Nanobody replacements against glycine cleavage system H protein

The starting design is a 116-residue nanobody (VHH) modelled against the glycine cleavage system H protein from Methylophilaceae, with all three CDR loops touching the target. All structures and effects on binding described here come from a structure prediction model, not from experiments.

Target sequence: MSAGLKYFFSKDHTWAALSDDGLWMVGITDYAQNMLGDVVFVDPPKVGQSVAQFTVCGLIESVKTGSDIYAPLSGVVQAINEEALTSPEKINDHPYNTWIFKLAADASGADALLDQAAYDAQL

Starting nanobody: QLQLVESGGGLVQAGGSMRLSCAASGTIDDYVVGWHRQAPGKQRELVAKIFGKYINYDDSVKGRFTISRDNTKNTVYLQMNSLKVEDTAVYYCAASLGLSPDPDYWGQGTQVTVSS

In silico complex, binder last:
């Protein structure tokens, strides 16, 4: 995990971390990338889209299968990580350094998320 | 289309042991395989699941049940020790591909009855 960042987790295998720019970075967990195998395609939400916590907001596909991406927080999408789209294998290699999109979101939404220990316990 | 067939159920006295087997019709390496049970009048509940190094147990069976897999035989086992009357249920094998919380495939089930 990136040094100095606090990670929060959904039961749907997404993580959220507050960036220095005040936006929440979102990606998939190490468990999720391992389960999926080699990621070949990511369809993130669109910039300007509103997403609701714990609802489907995108798609991720591997050589094995496709899976929905669930928003870990409610908010408005502010940025897409073009490197995750053009080089999706980085999600497999560095899942906690390869955010997919950023949200403008209220920090209070993290109260419904899991810390690392709680997330690991349900895997 | 993956098919799952459970075996090894039956009648056992409380305190006893039983091993269930789930034979798959194909490779299960990429699946989360789990054992679920349904007691009379209750909803089906997850008992244990396995994917690679990840193993998880329901609290009610932790320390008494052990899930394992043999990929060369496409088989998952549930070793049940220190059995209690409340473990009486139909036990189902299930397999999930991807991150879906709902299993894609189910077996027909095997009855486990624990007598006092």
């Amino acid at each position: 995990m990136s040094a100095g960042l606090k990670y929060f987790f959904s039961k749907d295998h997404t993580w959220a971390a507050l960036s220095d720019d005040g936006l929440w970075m979102v990606g998939i967990t190490d468990y999720a990338q391992n389960m999926l195998g080699d990621v070949v395609f990511v369809d993130p939400p669109k910039v300007g889209q509103s997403v609701a916590q714990f609802t489907v907001c995108g798609l991720i596909e591997s050589v094995k299968t496709g899976s929905d991406i669930y928003a870990p927080l409610s908010g408005v999408v502010q940025a897409i990580n073009e490197e995750a789209l053009t080089s999706p294998e980085k999600i497999n290699d560095h899942p906690y350094n390869t955010w997919i999109f950023k949200l403008a979101a209220d920090a209070s939404g993290a109260d419904a998320l899991l810390d690392q220990a709680a997330y690991d316990a349900q895997l | 289309q993956l098919q799952l067939v459970e075996s090894g159920g039956g009648l056992v006295q409380a305190g006893g042991s039983m091993r269930l087997s789930c034979a798959a019709s194909g490779t299960i390496d990429d699946y989360v395989v789990g054992w679920h049970r349904q007691a009379p009048g209750k909803q089906r509940e997850l008992v244990a699941k396995i994917f690679g190094k990840y193993i998880n147990y329901d609290d009610s069976v932790k320390g008494r049940f052990t899930i394992s897999r043999d990929n060369t035989k496409n088989t998952v086992y549930l070793q049940m020790n220190s059995l209690k009357v409340e473990d009486t249920a139909v036990y189902y094998c299930a397999a999930s591909l991807g991150l879906s919380p709902d299993p894609d495939y189910w077996g027909q089930g095997t009855q486990v009855t624990v007598s006092s």

Residues are numbered sequentially along each chain, without an antibody numbering scheme. In CDR1, binder D30 forms a salt bridge with target K64, and V32 rests on target M35. In CDR2, F51 lies against target N34 and M35, Y54 meets target Y31 and L123, and N56 hydrogen-bonds to the backbone of A121 and L123 at the target's C-terminus. In CDR3, L97 touches target T65, while L99 sits among target H13, A32, M35, L36 and S67, its backbone hydrogen-bonded to that serine. This design is the first lead.

1. The first mutant combines K53R in CDR2 with L97K in CDR3. K53 has no stable contact with the target, and L97 lies against target T65. The mutant is a poorer predicted binder, so the starting design remains the current lead. R53 finds no partner either, and K97 still touches T65. A positive charge near target K64 may be unfavorable, but the two replacements cannot be judged separately.

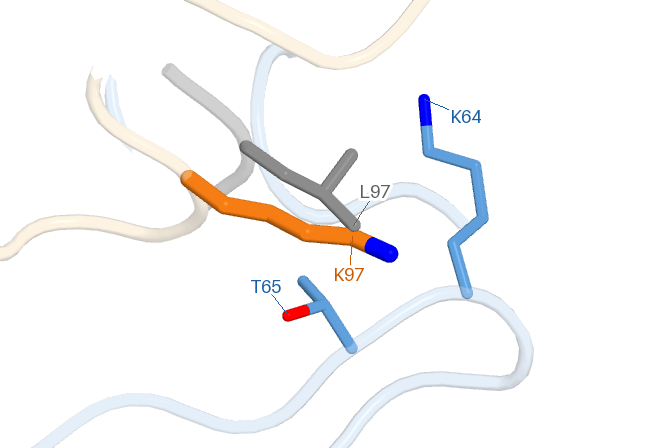
Binder L97K beside target K64 and T65, with the old side chain in gray, the new one in orange and target residues in blue. In every panel, a dashed line is a polar contact in that particular model; the text goes by what most predictions agree on, which may be fewer bonds.

2. I55K puts a charged side chain at a CDR2 position that only grazes target L123. The replacement is predicted to be tolerated, with no clear gain, and is not carried forward. K55 grazes the same residue, which suggests that this side chain contributes little to the interface.

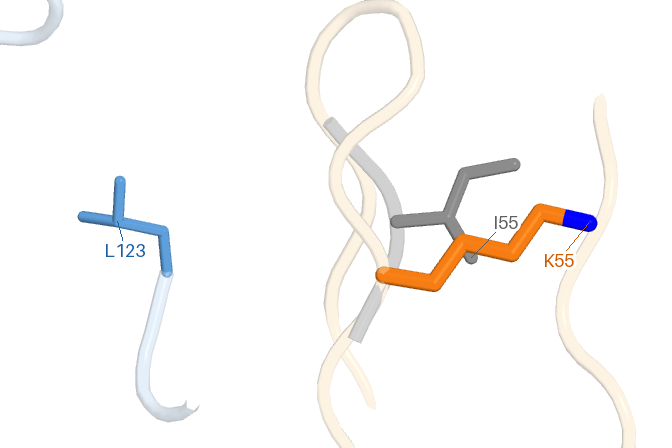
Binder I55K near target L123.

3. F51W enlarges the binder ring lying on target N34 and M35, and Y54I removes the one against target Y31 and L123. Predicted binding is much weaker, and both are dropped. The model cannot place this mutant reliably. Tryptophan may crowd the target helix, or isoleucine may cover too little of the surface that tyrosine spans.

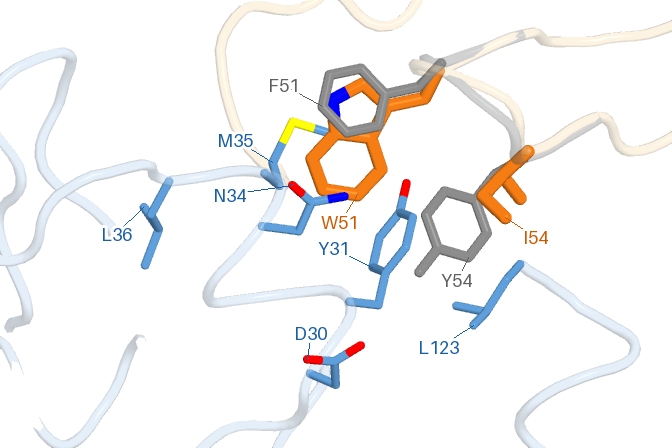
Binder F51W and Y54I, laid onto the earlier design's pose, with target Y31, N34, M35 and L123.

4. D30N removes the binder charge that pairs with target K64, and L97K again replaces the leucine on target T65. This mutant is expected to be a weaker binder and is set aside. Its placement is too uncertain for contacts to be read. Losing an acid and adding a base could both make the approach to K64 less favorable.

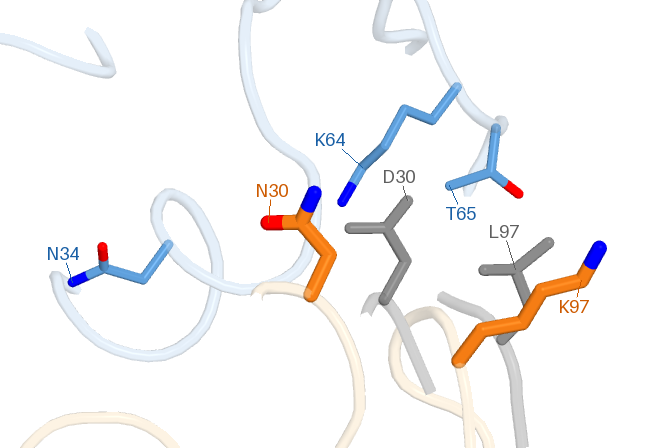
Binder D30N and L97K with target N34, K64 and T65.

5. S96T and D102E are conservative replacements in CDR3, at positions with no persistent target contact. The modelled interface improves, and the mutant carrying both becomes the current lead. Neither T96 nor E102 gains a steady partner, so contacts do not explain the result. An effect on loop shape is possible.

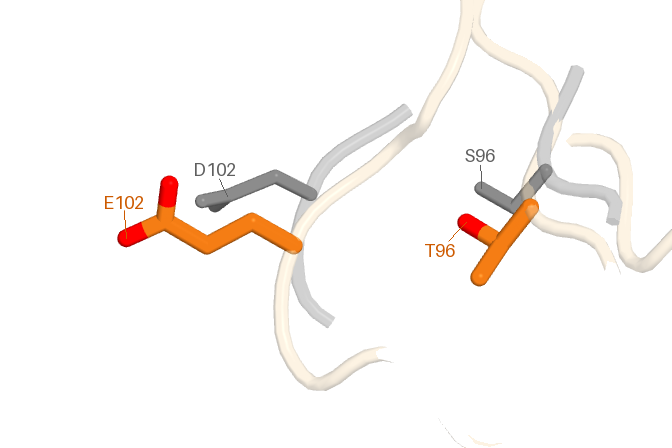
Binder S96T and D102E, with no target residue close enough to draw.

6. D30A trims away the carboxylate that pairs with target K64, while Y54L replaces the aromatic ring against target Y31 and L123. The pair is predicted to be severely damaging, and the current lead stands. No dependable binding pose emerges. Weakening the contacts of two loops at once is a plausible cause, though the share of each is unknown.

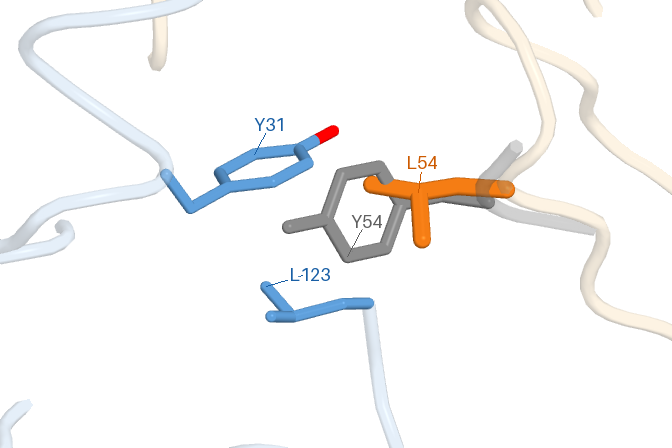
Binder Y54L, laid onto the earlier design's pose, with target Y31 and L123.

7. The next mutant carries N56H and L97N. In the current lead, N56 hydrogen-bonds to the backbone of target A121 and L97 rests on target T65. The result is a far poorer predicted binder and is discarded. The model settles on no clear arrangement of the complex. A histidine ring may fail to reproduce the amide's hydrogen-bond geometry, but this mutant isolates neither replacement.

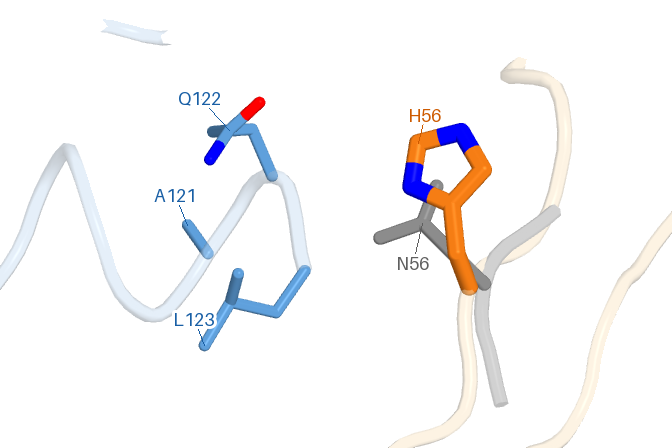
Binder N56H next to target A121, Q122 and L123.

8. D30E lengthens the acid facing target K64, and N56D turns the amide bonded to the backbone of target A121 into a carboxylate. The modelled interface deteriorates sharply, and neither is kept. The pose is again unreliable. Aspartate has nearly the shape of asparagine but cannot donate a hydrogen bond to a backbone carbonyl, which may matter here. The longer acid at position 30 could also fit badly.

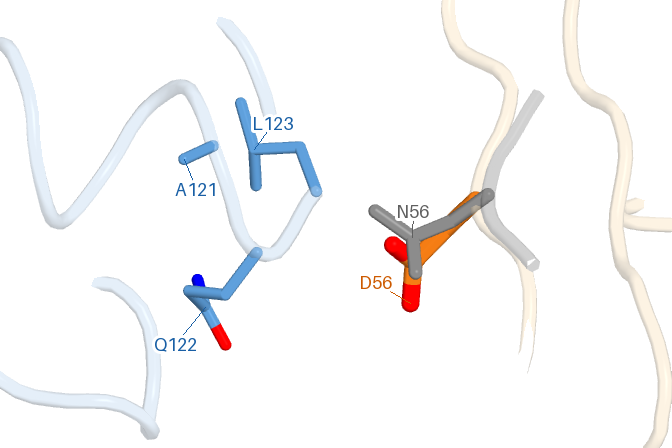
Binder N56D with target A121, Q122 and L123.

9. K49D reverses the charge of a CDR2 residue that, in the current lead, hydrogen-bonds to the backbone of target Q122. Predicted binding is far weaker, so K49 stays. There is no trustworthy pose to inspect, but the effect belongs to this single replacement. Aspartate lacks both the reach and the donor group of lysine, and probably cannot hold the target's C-terminal segment.

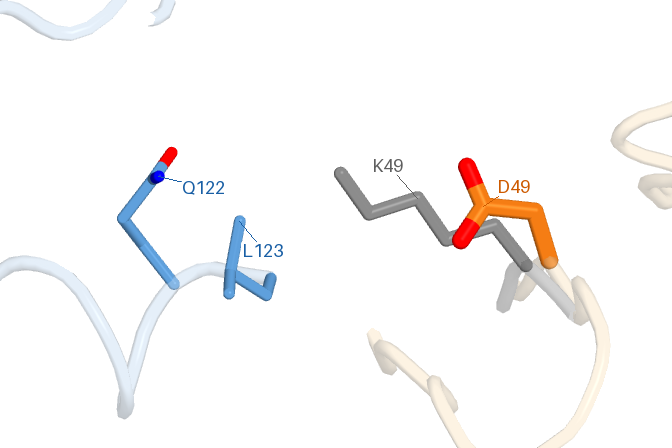
Binder K49D near target Q122 and L123.

10. N56E, on its own, replaces the asparagine bonded to the backbone of target A121 with a longer, acidic residue. The mutant is expected to be a much weaker binder and is not retained. It too cannot be placed with confidence. Together with the histidine and aspartate mutants, it suggests that position 56 needs a compact, neutral hydrogen-bond donor.

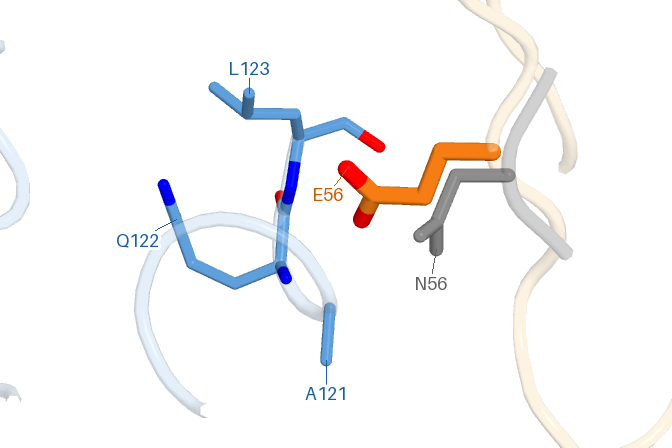
Binder N56E alongside target A121, Q122 and L123.

11. V32E exchanges the small hydrophobic CDR1 residue on target M35 for an acid. The replacement is predicted to be advantageous and joins S96T and D102E in the current lead. E32 keeps the M35 contact and adds a hydrogen bond to target Y31. Its methylene groups probably stand in for valine while the carboxylate reaches a polar partner that valine cannot use.

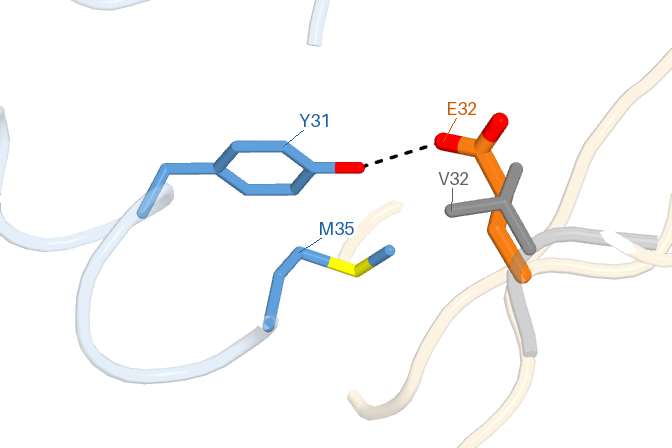
Binder V32E with target Y31 and M35.

12. T96F introduces a large ring at a CDR3 position that only brushes target M35. The modelled interface deteriorates, and T96 is retained. F96 makes no more of M35 than threonine does, and binder F51 loses a contact with target Y31 that it has in the current lead. The added bulk may disturb neighboring side chains without supplying useful packing.

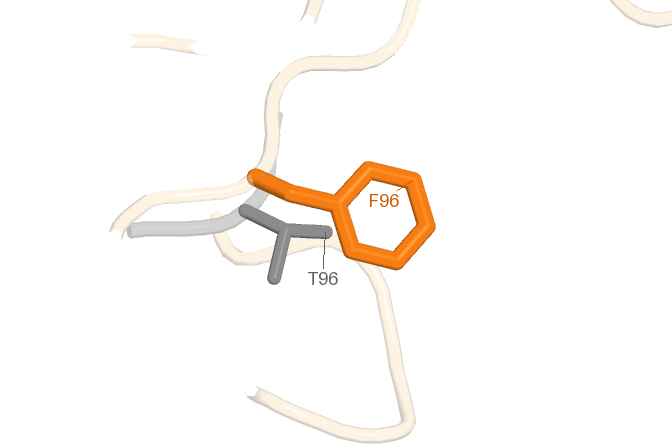
Binder T96F, with no target residue near enough to be shown.

13. F51L replaces the ring against target Y31, N34 and M35, and G98D adds a side chain where CDR3 skims target M35, L36, T65 and S67. This is a poorer predicted binder, leaving the current lead unchanged. L51 keeps the same partners and D98 settles on T65, but contacts shift elsewhere. Binder K53 gains a salt bridge, and Y54 a hydrogen bond, to target D30. The binder's own D30 trades its salt bridge with target K64 for a backbone hydrogen bond, and N56 loses its hold on target A121 and L123. The new polar contacts may not compensate for that loosening at the C-terminus.

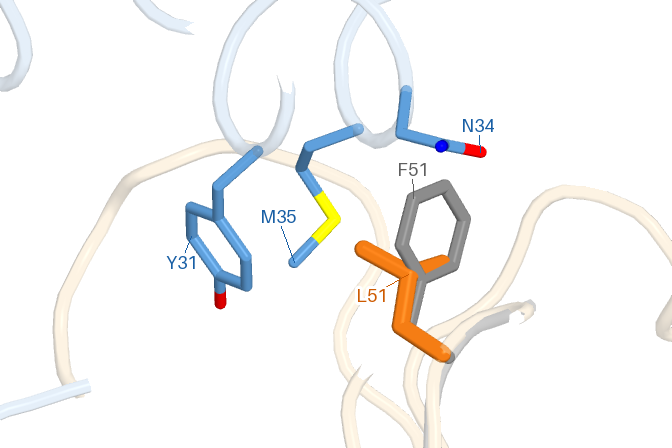
Binder F51L with target Y31, N34 and M35, the old binder laid onto the new pose.

14. L99N puts a polar amide in place of the leucine nestled among target A32, M35, L36 and S67. It is predicted to be highly damaging and is dropped. The model finds no convincing pose. Since the two side chains are similar in size, the likely cause is the cost of burying an amide in a mostly hydrophobic pocket.

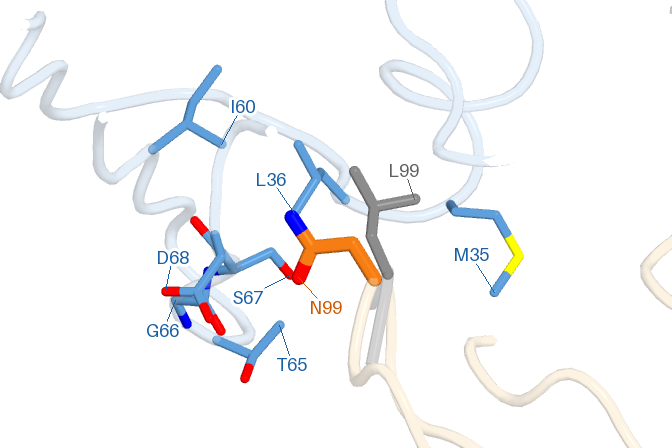
Binder L99N, laid onto the earlier design's pose, with target residues including M35, L36, I60 and S67.

15. L97N makes the residue on target T65 polar, while L99F enlarges the one among target A32, M35, L36 and S67. Predicted binding is stronger, and both enter the current lead. F99 gives up M35 but now reaches target H13, I28 and I60, keeping its other contacts and the backbone hydrogen bond to S67. N97 lies against target K64 and T65 and hydrogen-bonds to the lysine. Binder P101 gains a contact with target Y70, and binder D30 exchanges its salt bridge for a backbone hydrogen bond to K64. A better-filled pocket and a polar partner at its rim could both contribute, but neither replacement is tested alone.

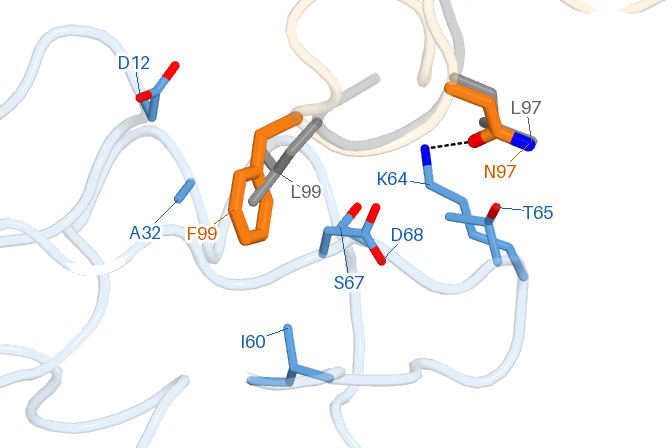
Binder L99F and L97N with target residues including A32, I60, K64, T65 and S67.

16. D30S shortens the binder residue lying against target K64, and E32I replaces the glutamate that bonds to target Y31 and rests on M35. The mutant is expected to be a far weaker binder, and neither replacement is adopted. S30 hardly reaches K64, while I32 keeps M35 but lacks the Y31 hydrogen bond. Binder K49 also loses target Q122, N97 loses target T65, and F99 trades target I28 for M35, although Y54 gains a hydrogen bond to target D30. The polar CDR1 residues may together help position the other loops.

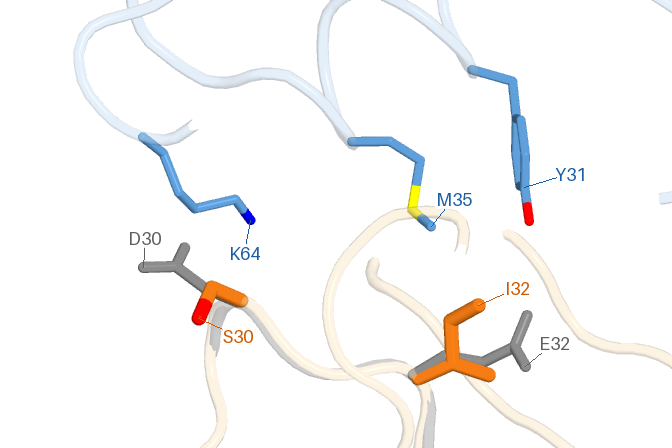
Binder E32I and D30S with target Y31, M35 and K64, the old binder laid onto the new pose.

The best design overall is mutant 15, which carries V32E, S96T, L97N, L99F and D102E. It is a far better predicted binder than the starting design, and its interface is modelled with confidence.

Final nanobody: QLQLVESGGGLVQAGGSMRLSCAASGTIDDYEVGWHRQAPGKQRELVAKIFGKYINYDDSVKGRFTISRDNTKNTVYLQMNSLKVEDTAVYYCAATNGFSPEPDYWGQGTQVTVSS

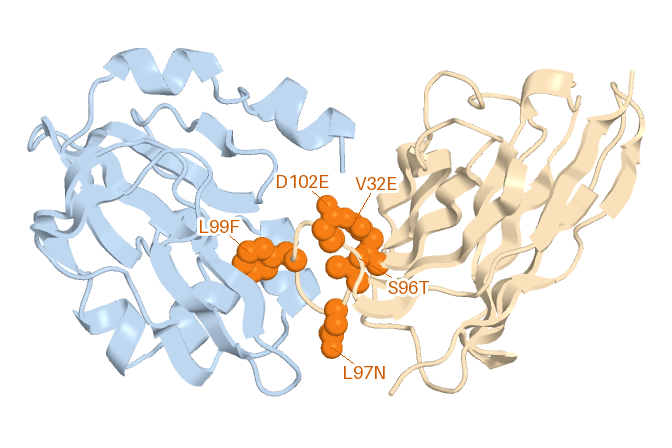
The whole final complex, with the target in pale blue, the binder in pale orange and side chains that differ from the start as orange spheres.

Against this target, the predictions favor a hydrophobic anchor surrounded by well-placed hydrogen bonds. Binder position 99 suits a large nonpolar side chain, with phenylalanine in the best design contacting target H13, I28, A32, L36 and I60. Aromatic F51 and Y54 cover the target helix around Y31, and glutamate at binder position 32 combines packing on target M35 with a bond to Y31. Binder D30 and N97 engage target K64, where a salt bridge appears dispensable. The donors K49 and N56 hold the target's C-terminal backbone. The preferences at positions 30, 51, 54 and 97, and for phenylalanine over leucine at 99, are less certain because they rest on paired replacements.

The predictions most clearly disfavor acids at binder positions 49 and 56, a polar amide at 99 and a bulky ring at 96. The paired mutants also argue for caution with lysine at 97 and with replacing binder D30, F51 or Y54.